# Minibinder substitutions at the surface of a LuxR family regulator

The target is a LuxR family transcriptional regulator from Rhodobacterales, possibly a single domain of it. Its site combines a hydrophobic patch, an adjoining loop and a more polar flank, which a 64-residue helical minibinder contacts mainly through its second and third helices. All structures and binding outcomes here come from computation, not from experiment.

Target sequence: MAGQAEIQNKLAALMALAPMGFAMALHVRFTTPTFLFQTYDRKWLDVYTKRGYVMSDPAVHWGFENRGVRTWTELAYMDTAGVFKAAAEHNLNYGLICALGNDTSPSFCACACDKREFTQEETDEIMGHLNDIHALTDNLQSLSPETAAALKEMSVLYTHPSDS

Starting binder sequence: SLIKEIVSKMTDKEKKELYKELFFIYLRYHREYYVLGDDNSEEILRKMDEIEKIREEIFRQLYE

Backbone model:
Amino acid sequence: MAGQAEIQNKLAALMALAPMGFAMALHVRFTTPTFLFQTYDRKWLDVYTKRGYVMSDPAVHWGFENRGVRTWTELAYMDTAGVFKAAAEHNLNYGLICALGNDTSPSFCACACDKREFTQEETDEIMGHLNDIHALTDNLQSLSPETAAALKEMSVLYTHPSDS
Amino acid sequence: SLIKEIVSKMTDKEKKELYKELFFIYLRYHREYYVLGDDNSEEILRKMDEIEKIREEIFRQLYE
């Protein structure tokens, strides 16, 4: 319960820092991410999903394989499917991919902004929140079953269309 | 198990490549289930469960 409220506060802080939304995958190990959150506009989520862009999204591939931070501009050379171009049609004009953890438990978060590149201060804050959430969710056995279930429900709520 | 036997015949490089490929396939199904609300939800969940089992076995053989 205490950890859940802190995670909610960190997710809210990320929503304030990334005005066009974020997508976060936590602890990508033998099971696909223990928790998956995203707050992107639903029209973009629909297009992204119907077009299967996750399979070719340079930010997701970079975040899965690397640690640190890259802008979407820096990754554009890898964007053969035009994912970033399509995102820009939905005002996701600028973005980051932030990744941390280790090879057996990586976590990463893509963040979007409409108006400009993220500043270094904003980037550091995003990384700090991702790191805090990563640490708070690092060991499923240290989470009570109630907390783990609540976090799974939160991830569904963040990603579920509002009309359902 | 059949999954354990099949995975044991793979090189570490092949295991790592499949591990990554299955992550992206799982994410595609996860998005389809949670974003689109497909009427074939049971089949999508079954496929996701199969992928998780394979990824768990790969992880065990690579890292444990």
């Amino acid at each position: 319960m205490a950890g859940q409220a802190e995670i909610q506060n960190k997710l809210a802080a990320l929503m304030a820092l990334a005005p066009m939304g974020f997508a976060m995958a936590l602890h990508v190990r033998f099971t696909t991410p223990t928790f998956l959150f995203q707050t992107y506009d639903r029209k973009w989520l629909d297009v992204y999903t119907k077009r299967g862009y996750v399979m070719s999204d340079p930010a997701v591939h970079w975040g899965f394989e690397n640690r640190g931070v890259r802008t979407w501009t820096e990754l554009a050379y890898m964007d053969t499917a035009g994912v970033f171009k399509a995102a820009a049609e939905h005002n996701l004009n600028y973005g980051l991919i932030c990744a941390l953890g280790n090879d057996t438990s990586p976590s990463f978060c893509a963040c979007a902004c409409d108006k400009r590149e993220f500043t270094q201060e904003e980037t550091d804050e995003i990384m700090g929140h991702l790191n805090d959430i990563h640490a708070l969710t690092d060991n499923l056995q240290s989470l009570s079953p109630e907390t783990a279930a609540a976090l799974k429900e939160m991830s569904v709520l963040y990603t579920h269309p509002s009309d359902s | 198990s059949l999954i354990k036997e099949i995975v044991s015949k793979m090189t570490d490089k092949e295991k790592k490549e499949l591990y990554k490929e299955l992550f992206f396939i799982y994410l595609r199904y996860h998005r389809e289930y949670y974003v689109l609300g497909d009427d074939n939800s049971e089949e999508i969940l079954r496929k996701m469960d199969e992928i998780e089992k394979i990824r768990e076995e790969i992880f065990r053989q690579l890292y444990e």

Substitutions are always in the binder, and each design is made from, and compared with, the best design so far.

## The central face of helix 2

The first design combines F23D and R31K. F23 sits among target V28, T32, F64 and F108, while R31 hydrogen-bonds to target Q38 and touches target L36 and T49. The design is a far poorer predicted binder, with no reliable pose. Burying a carboxylate among hydrophobic residues is probably costly, although the two changes are not separated.

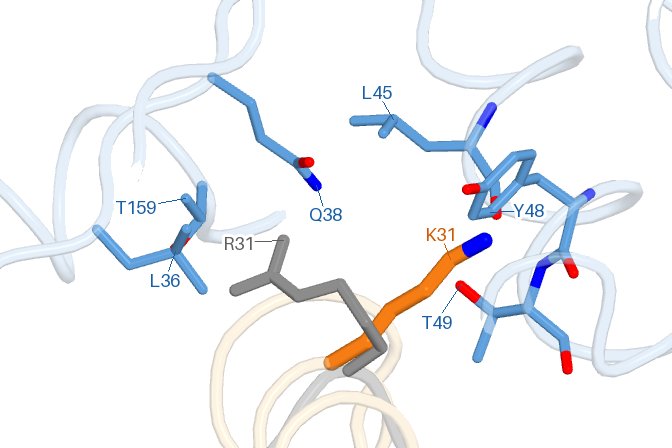
R31K laid onto the earlier pose near target L36, Q38 and T49, with the old side chain gray, the new one orange and target residues blue. Throughout, dashed lines are the polar contacts of just the one model drawn; the text goes by what most predictions agree on, which may be fewer bonds.

Next come L27A, R28K, H30F and E32K. L27 contacts target V54, R28 meets target V54 and M55, H30 rests on target L36, and E32 grazes target T49. This combination is predicted to bind much worse, and its placement is uncertain. Lost hydrophobic bulk at position 27 is one possible cause.

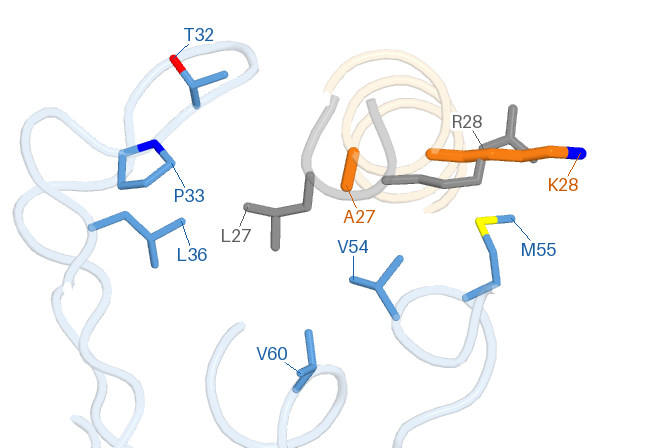
L27A and R28K near target L36, V54 and M55.

Y19E, F23L, L27Y and E56D alter both hydrophobic positions, 23 and 27, along with two loop contacts: Y19 hydrogen-bonds to the backbone of target R29, and E56 lies against target F30. The design underperforms badly in silico. Without a dependable pose, contacts cannot show which substitution is responsible.

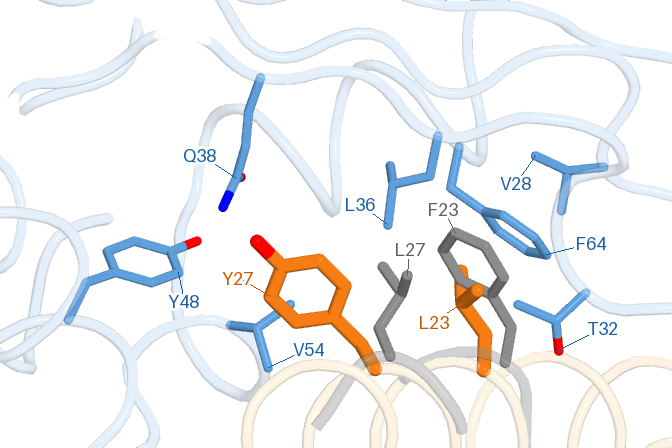
F23L and L27Y laid onto the earlier pose near target V28, V54 and F64.

R31N alone shortens the side chain that reaches target L36, Q38 and T49. The result is a better predicted binder and is carried forward. N31 keeps the hydrogen bond to target Q38 and the contact with T49, but leaves L36. A short, neutral amide may supply that bond with less flexibility to lose and no charge to bury.

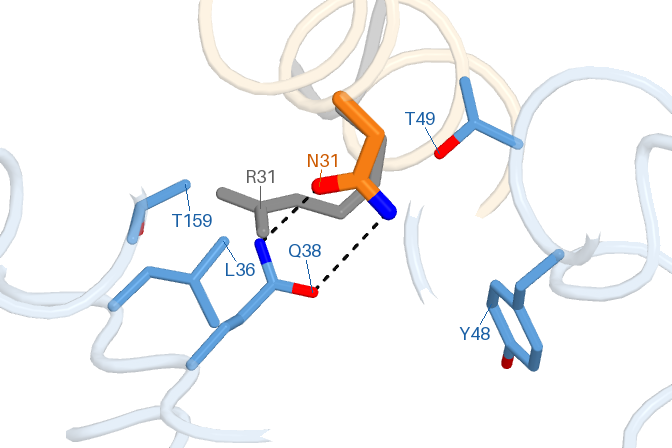
R31N near target L36, Q38 and T49.

## Around target V54, M55 and F64

F24I and R28Q replace a ring lying against target V54, M55, V60 and H61 and an arginine touching target V54. The pair is computed to be favorable, and both are kept. I24 contacts just target V54 and M55, while Q28 retains V54 and adds a hydrogen bond to the target T49 backbone. That bond may outweigh the lost ring contacts, though neither substitution is isolated. Binder E17 also now lies near the like charge of target E65.

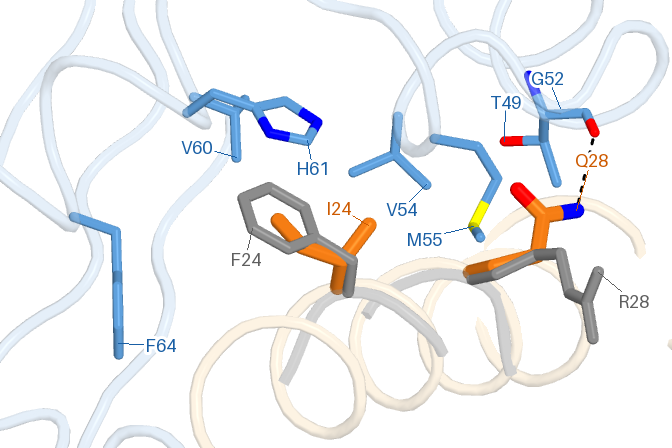
F24I and R28Q near target T49, V54, M55 and H61.

F23Y and L27K follow. At this stage F23 nestles against target V28, P33, F64 and F108, and L27 against target L36 and V54. The design is expected to be a much weaker binder and finds no convincing pose. An added hydroxyl, an added charge or both may disturb this nonpolar surface.

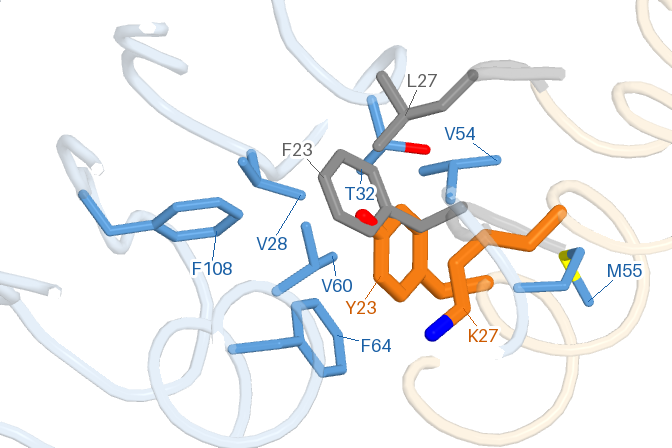
F23Y and L27K near target V28, V54, F64 and F108.

Q28Y replaces the glutamine that bonds to the target T49 backbone and touches target V54. It is predicted to bind worse. The tyrosine lies against target G52 and V54, and binder V35 gains a backbone hydrogen bond to target H160, but the T49 bond disappears. That loss suggests the amide matters more here than extra bulk.

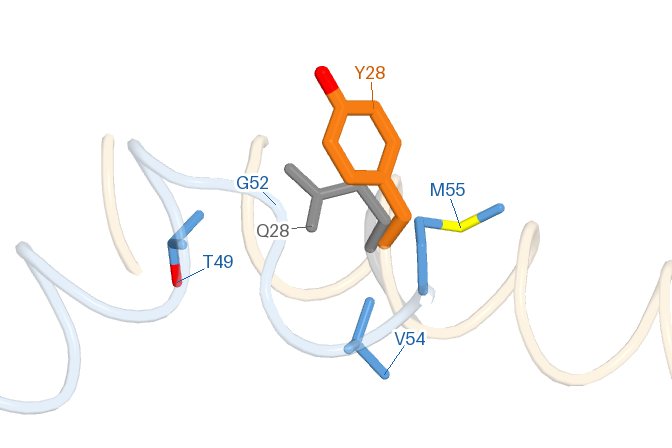
Q28Y near target T49, G52 and V54.

Another design pairs Q28Y with F23S, removing both that amide and the ring beside target F64 and F108. It also underperforms in silico. Y28 sits as before, S23 reaches only target F64, and binder I24 and L27 pick up F64 while Y19 loses packing contacts and L27 leaves target L36. Because Q28Y is unfavorable alone, the cost of serine is unclear.

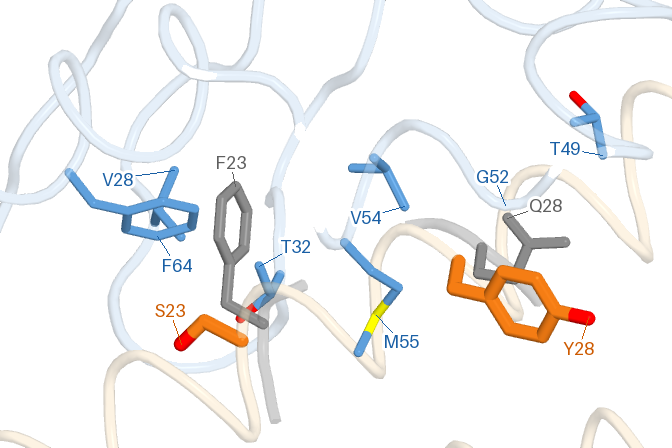
F23S and Q28Y near target V28, T49, V54 and F64.

F23M and H30Y exchange the same ring and a histidine touching target L36 and T159. Predicted binding is essentially unchanged, and neither is adopted. M23 covers target V28, T32, P33 and F64, while Y30 keeps target L36. Methionine appears to preserve enough hydrophobic contact despite missing target F108.

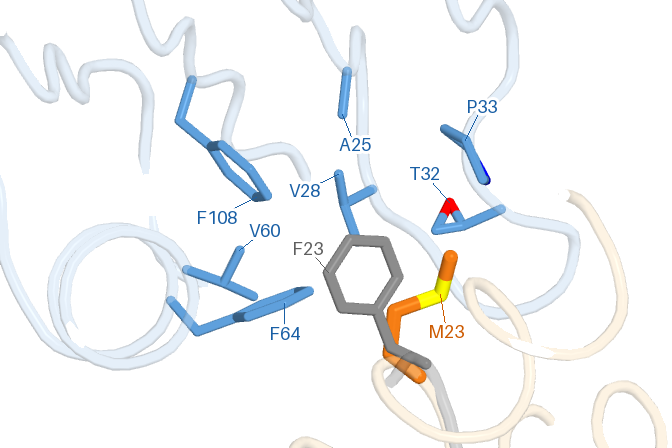
F23M near target V28, P33, F64 and F108.

I25M changes a residue resting on target M55. The design performs about equally in silico and is not kept. M25 only brushes that target residue, suggesting that the contact contributes little.

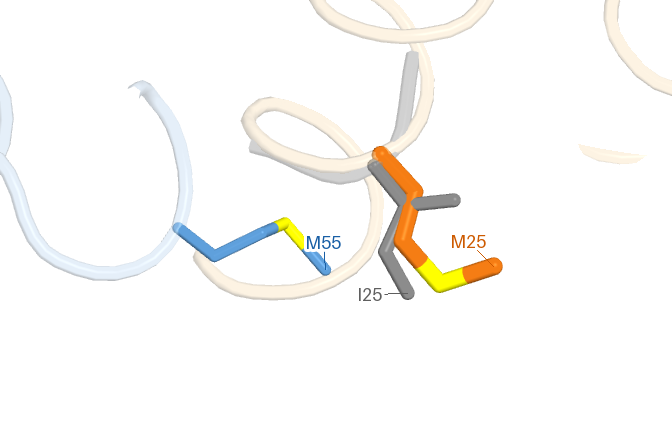
I25M beside target M55.

## Across helices 2 and 3

I24R, L27M, E56D and Y63I span both helices. I24 and L27 share target V54, E56 touches target F30, and Y63 meets target D103 and T104. Together they are computed to be strongly unfavorable. R24 hydrogen-bonds to target H61 and the backbones of V54 and M55, M27 and D56 keep their predecessors' contacts, and I63 makes no lasting contact. The new bonds may not repay placing a charge in the hydrophobic patch or losing the tyrosine.

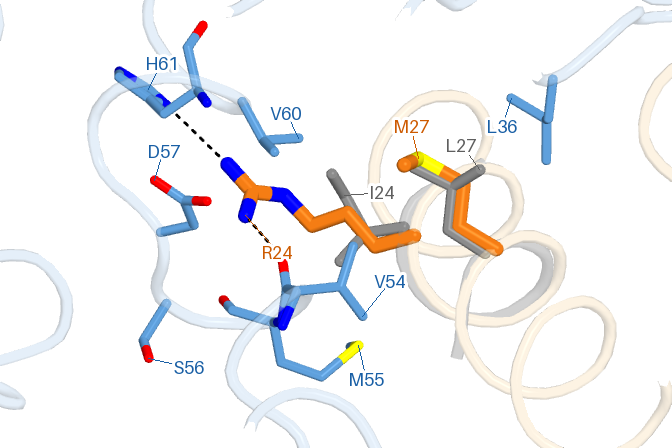
I24R and L27M near target L36, V54, M55 and H61.

Y26R, Q28I, E32Q and Y34D come next. Y26 lies on target T32 and P33, Q28 and E32 approach target T49, and Y34 touches target V156 and makes a backbone hydrogen bond with H160. The design is a much poorer predicted binder, with no well-defined placement. Trading two rings for charges and removing the Q28 amide could each contribute.

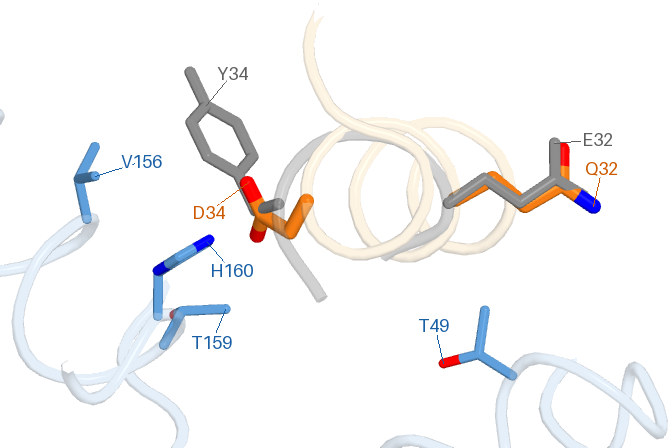
Y34D and E32Q laid onto the earlier pose near target T49, V156 and H160.

I25V trims the side chain next to target M55. Predicted binding stays level, so isoleucine remains. Valine still touches target M55, and, taken with I25M, this suggests tolerance of different hydrophobic shapes.

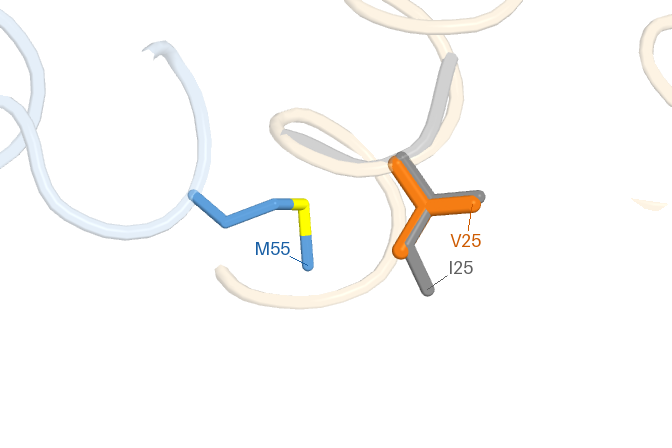
I25V beside target M55.

## The edges of the site

E17Q, Y19D, V35Y and E52D are made together. E17 is near target E65, and Y19 contacts target R29 and F64. V35 touches target L45 and forms a backbone hydrogen bond with R42, while E52 skims target residues 30 to 32. The design is expected to be a stronger binder, and all four are carried forward.

Q17 removes the like-charge pairing, D19 forms a salt bridge with target R29 and bonds to the F30 backbone, and D52 rests on target T32. Y35 keeps target L45 and hydrogen-bonds to target Q38 and the T159 backbone. Better charge matching and the longer reach of tyrosine plausibly help, but their shares are unknown.

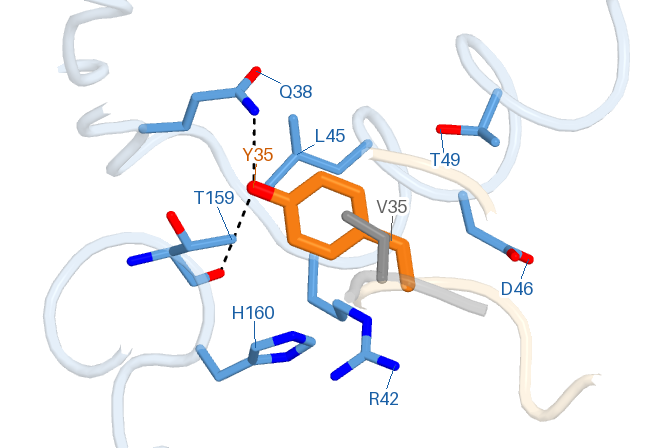
V35Y near target Q38, L45 and T159.

Y34F removes the hydroxyl from a residue contacting target V156, T159 and H160. The computed outcome is about the same, and tyrosine is retained. F34 still meets target T159 and H160, although the V156 contact, the H160 backbone bond and the bond from binder Y35 to target Q38 are lost. The ring may be sufficient here.

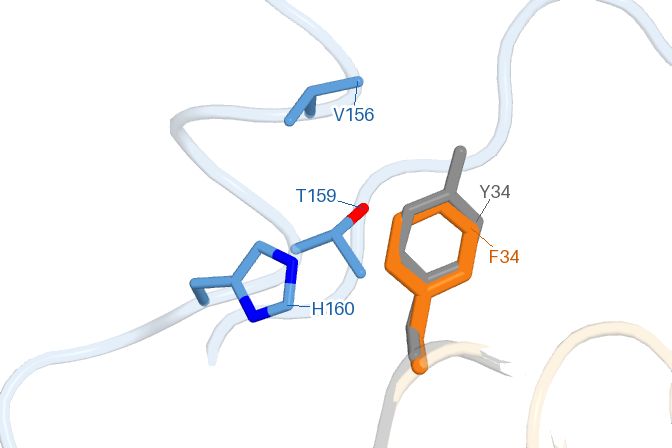
Y34F near target V156, T159 and H160.

L18A shortens a helix 2 residue with no persistent target contact. It makes no clear difference to predicted binding and is not adopted. Alanine likewise stays clear of the target, which probably explains the tolerance.

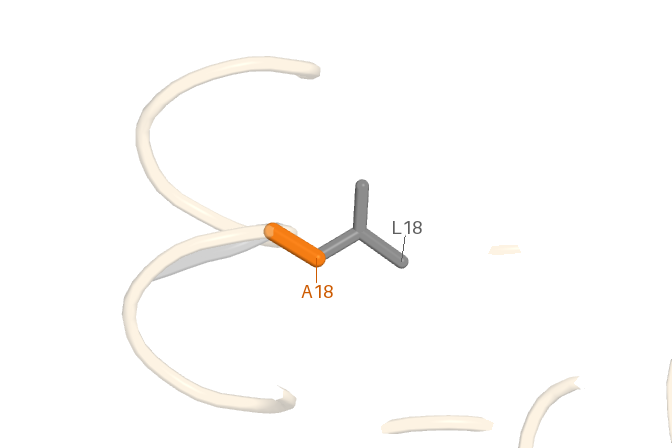
L18A, with no target residue close enough to be drawn.

## The resulting interface

The best design overall carries E17Q, Y19D, F24I, R28Q, R31N, V35Y and E52D. It is predicted to bind far better than the start, and its interface is modelled with confidence.

Final binder sequence: SLIKEIVSKMTDKEKKQLDKELFIIYLQYHNEYYYLGDDNSEEILRKMDEIDKIREEIFRQLYE

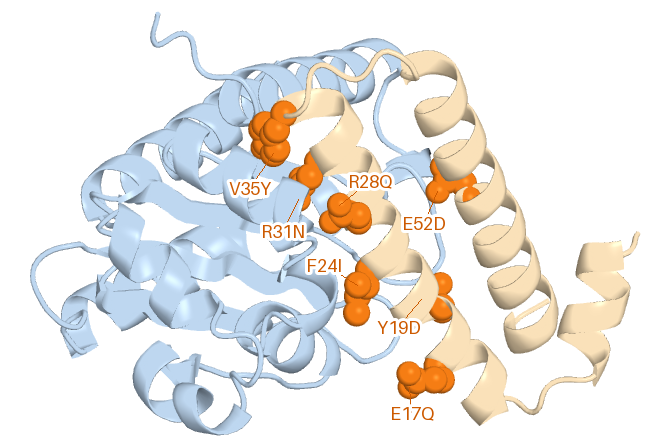
The final complex, with the target pale blue, the binder pale orange and side chains that differ from the start as orange spheres.

The predictions favor a hydrophobic center on helix 2: phenylalanine, or perhaps methionine, at binder position 23 against target V28 and F64, with I24 and L27 covering target V54, M55 and L36. Beside it, they favor neutral amides at binder positions 28 and 31, bonding to the target T49 backbone and Q38.

At the edges, the favored design places binder D19 opposite target R29, K20 opposite target E65, and aromatic rings at positions 34 and 35 near target T159. On helix 3, binder I58, F59, L62 and Y63 gather around target F30. Binder positions 18 and 25 tolerate the nonpolar replacements tried.

The predictions argue against tyrosine at binder position 28 and, less directly, against an acid at 17 near target E65. Charges at binder positions 23, 24, 26, 27 or 34 also seem best avoided, although each appears only alongside other substitutions in much poorer predicted binders.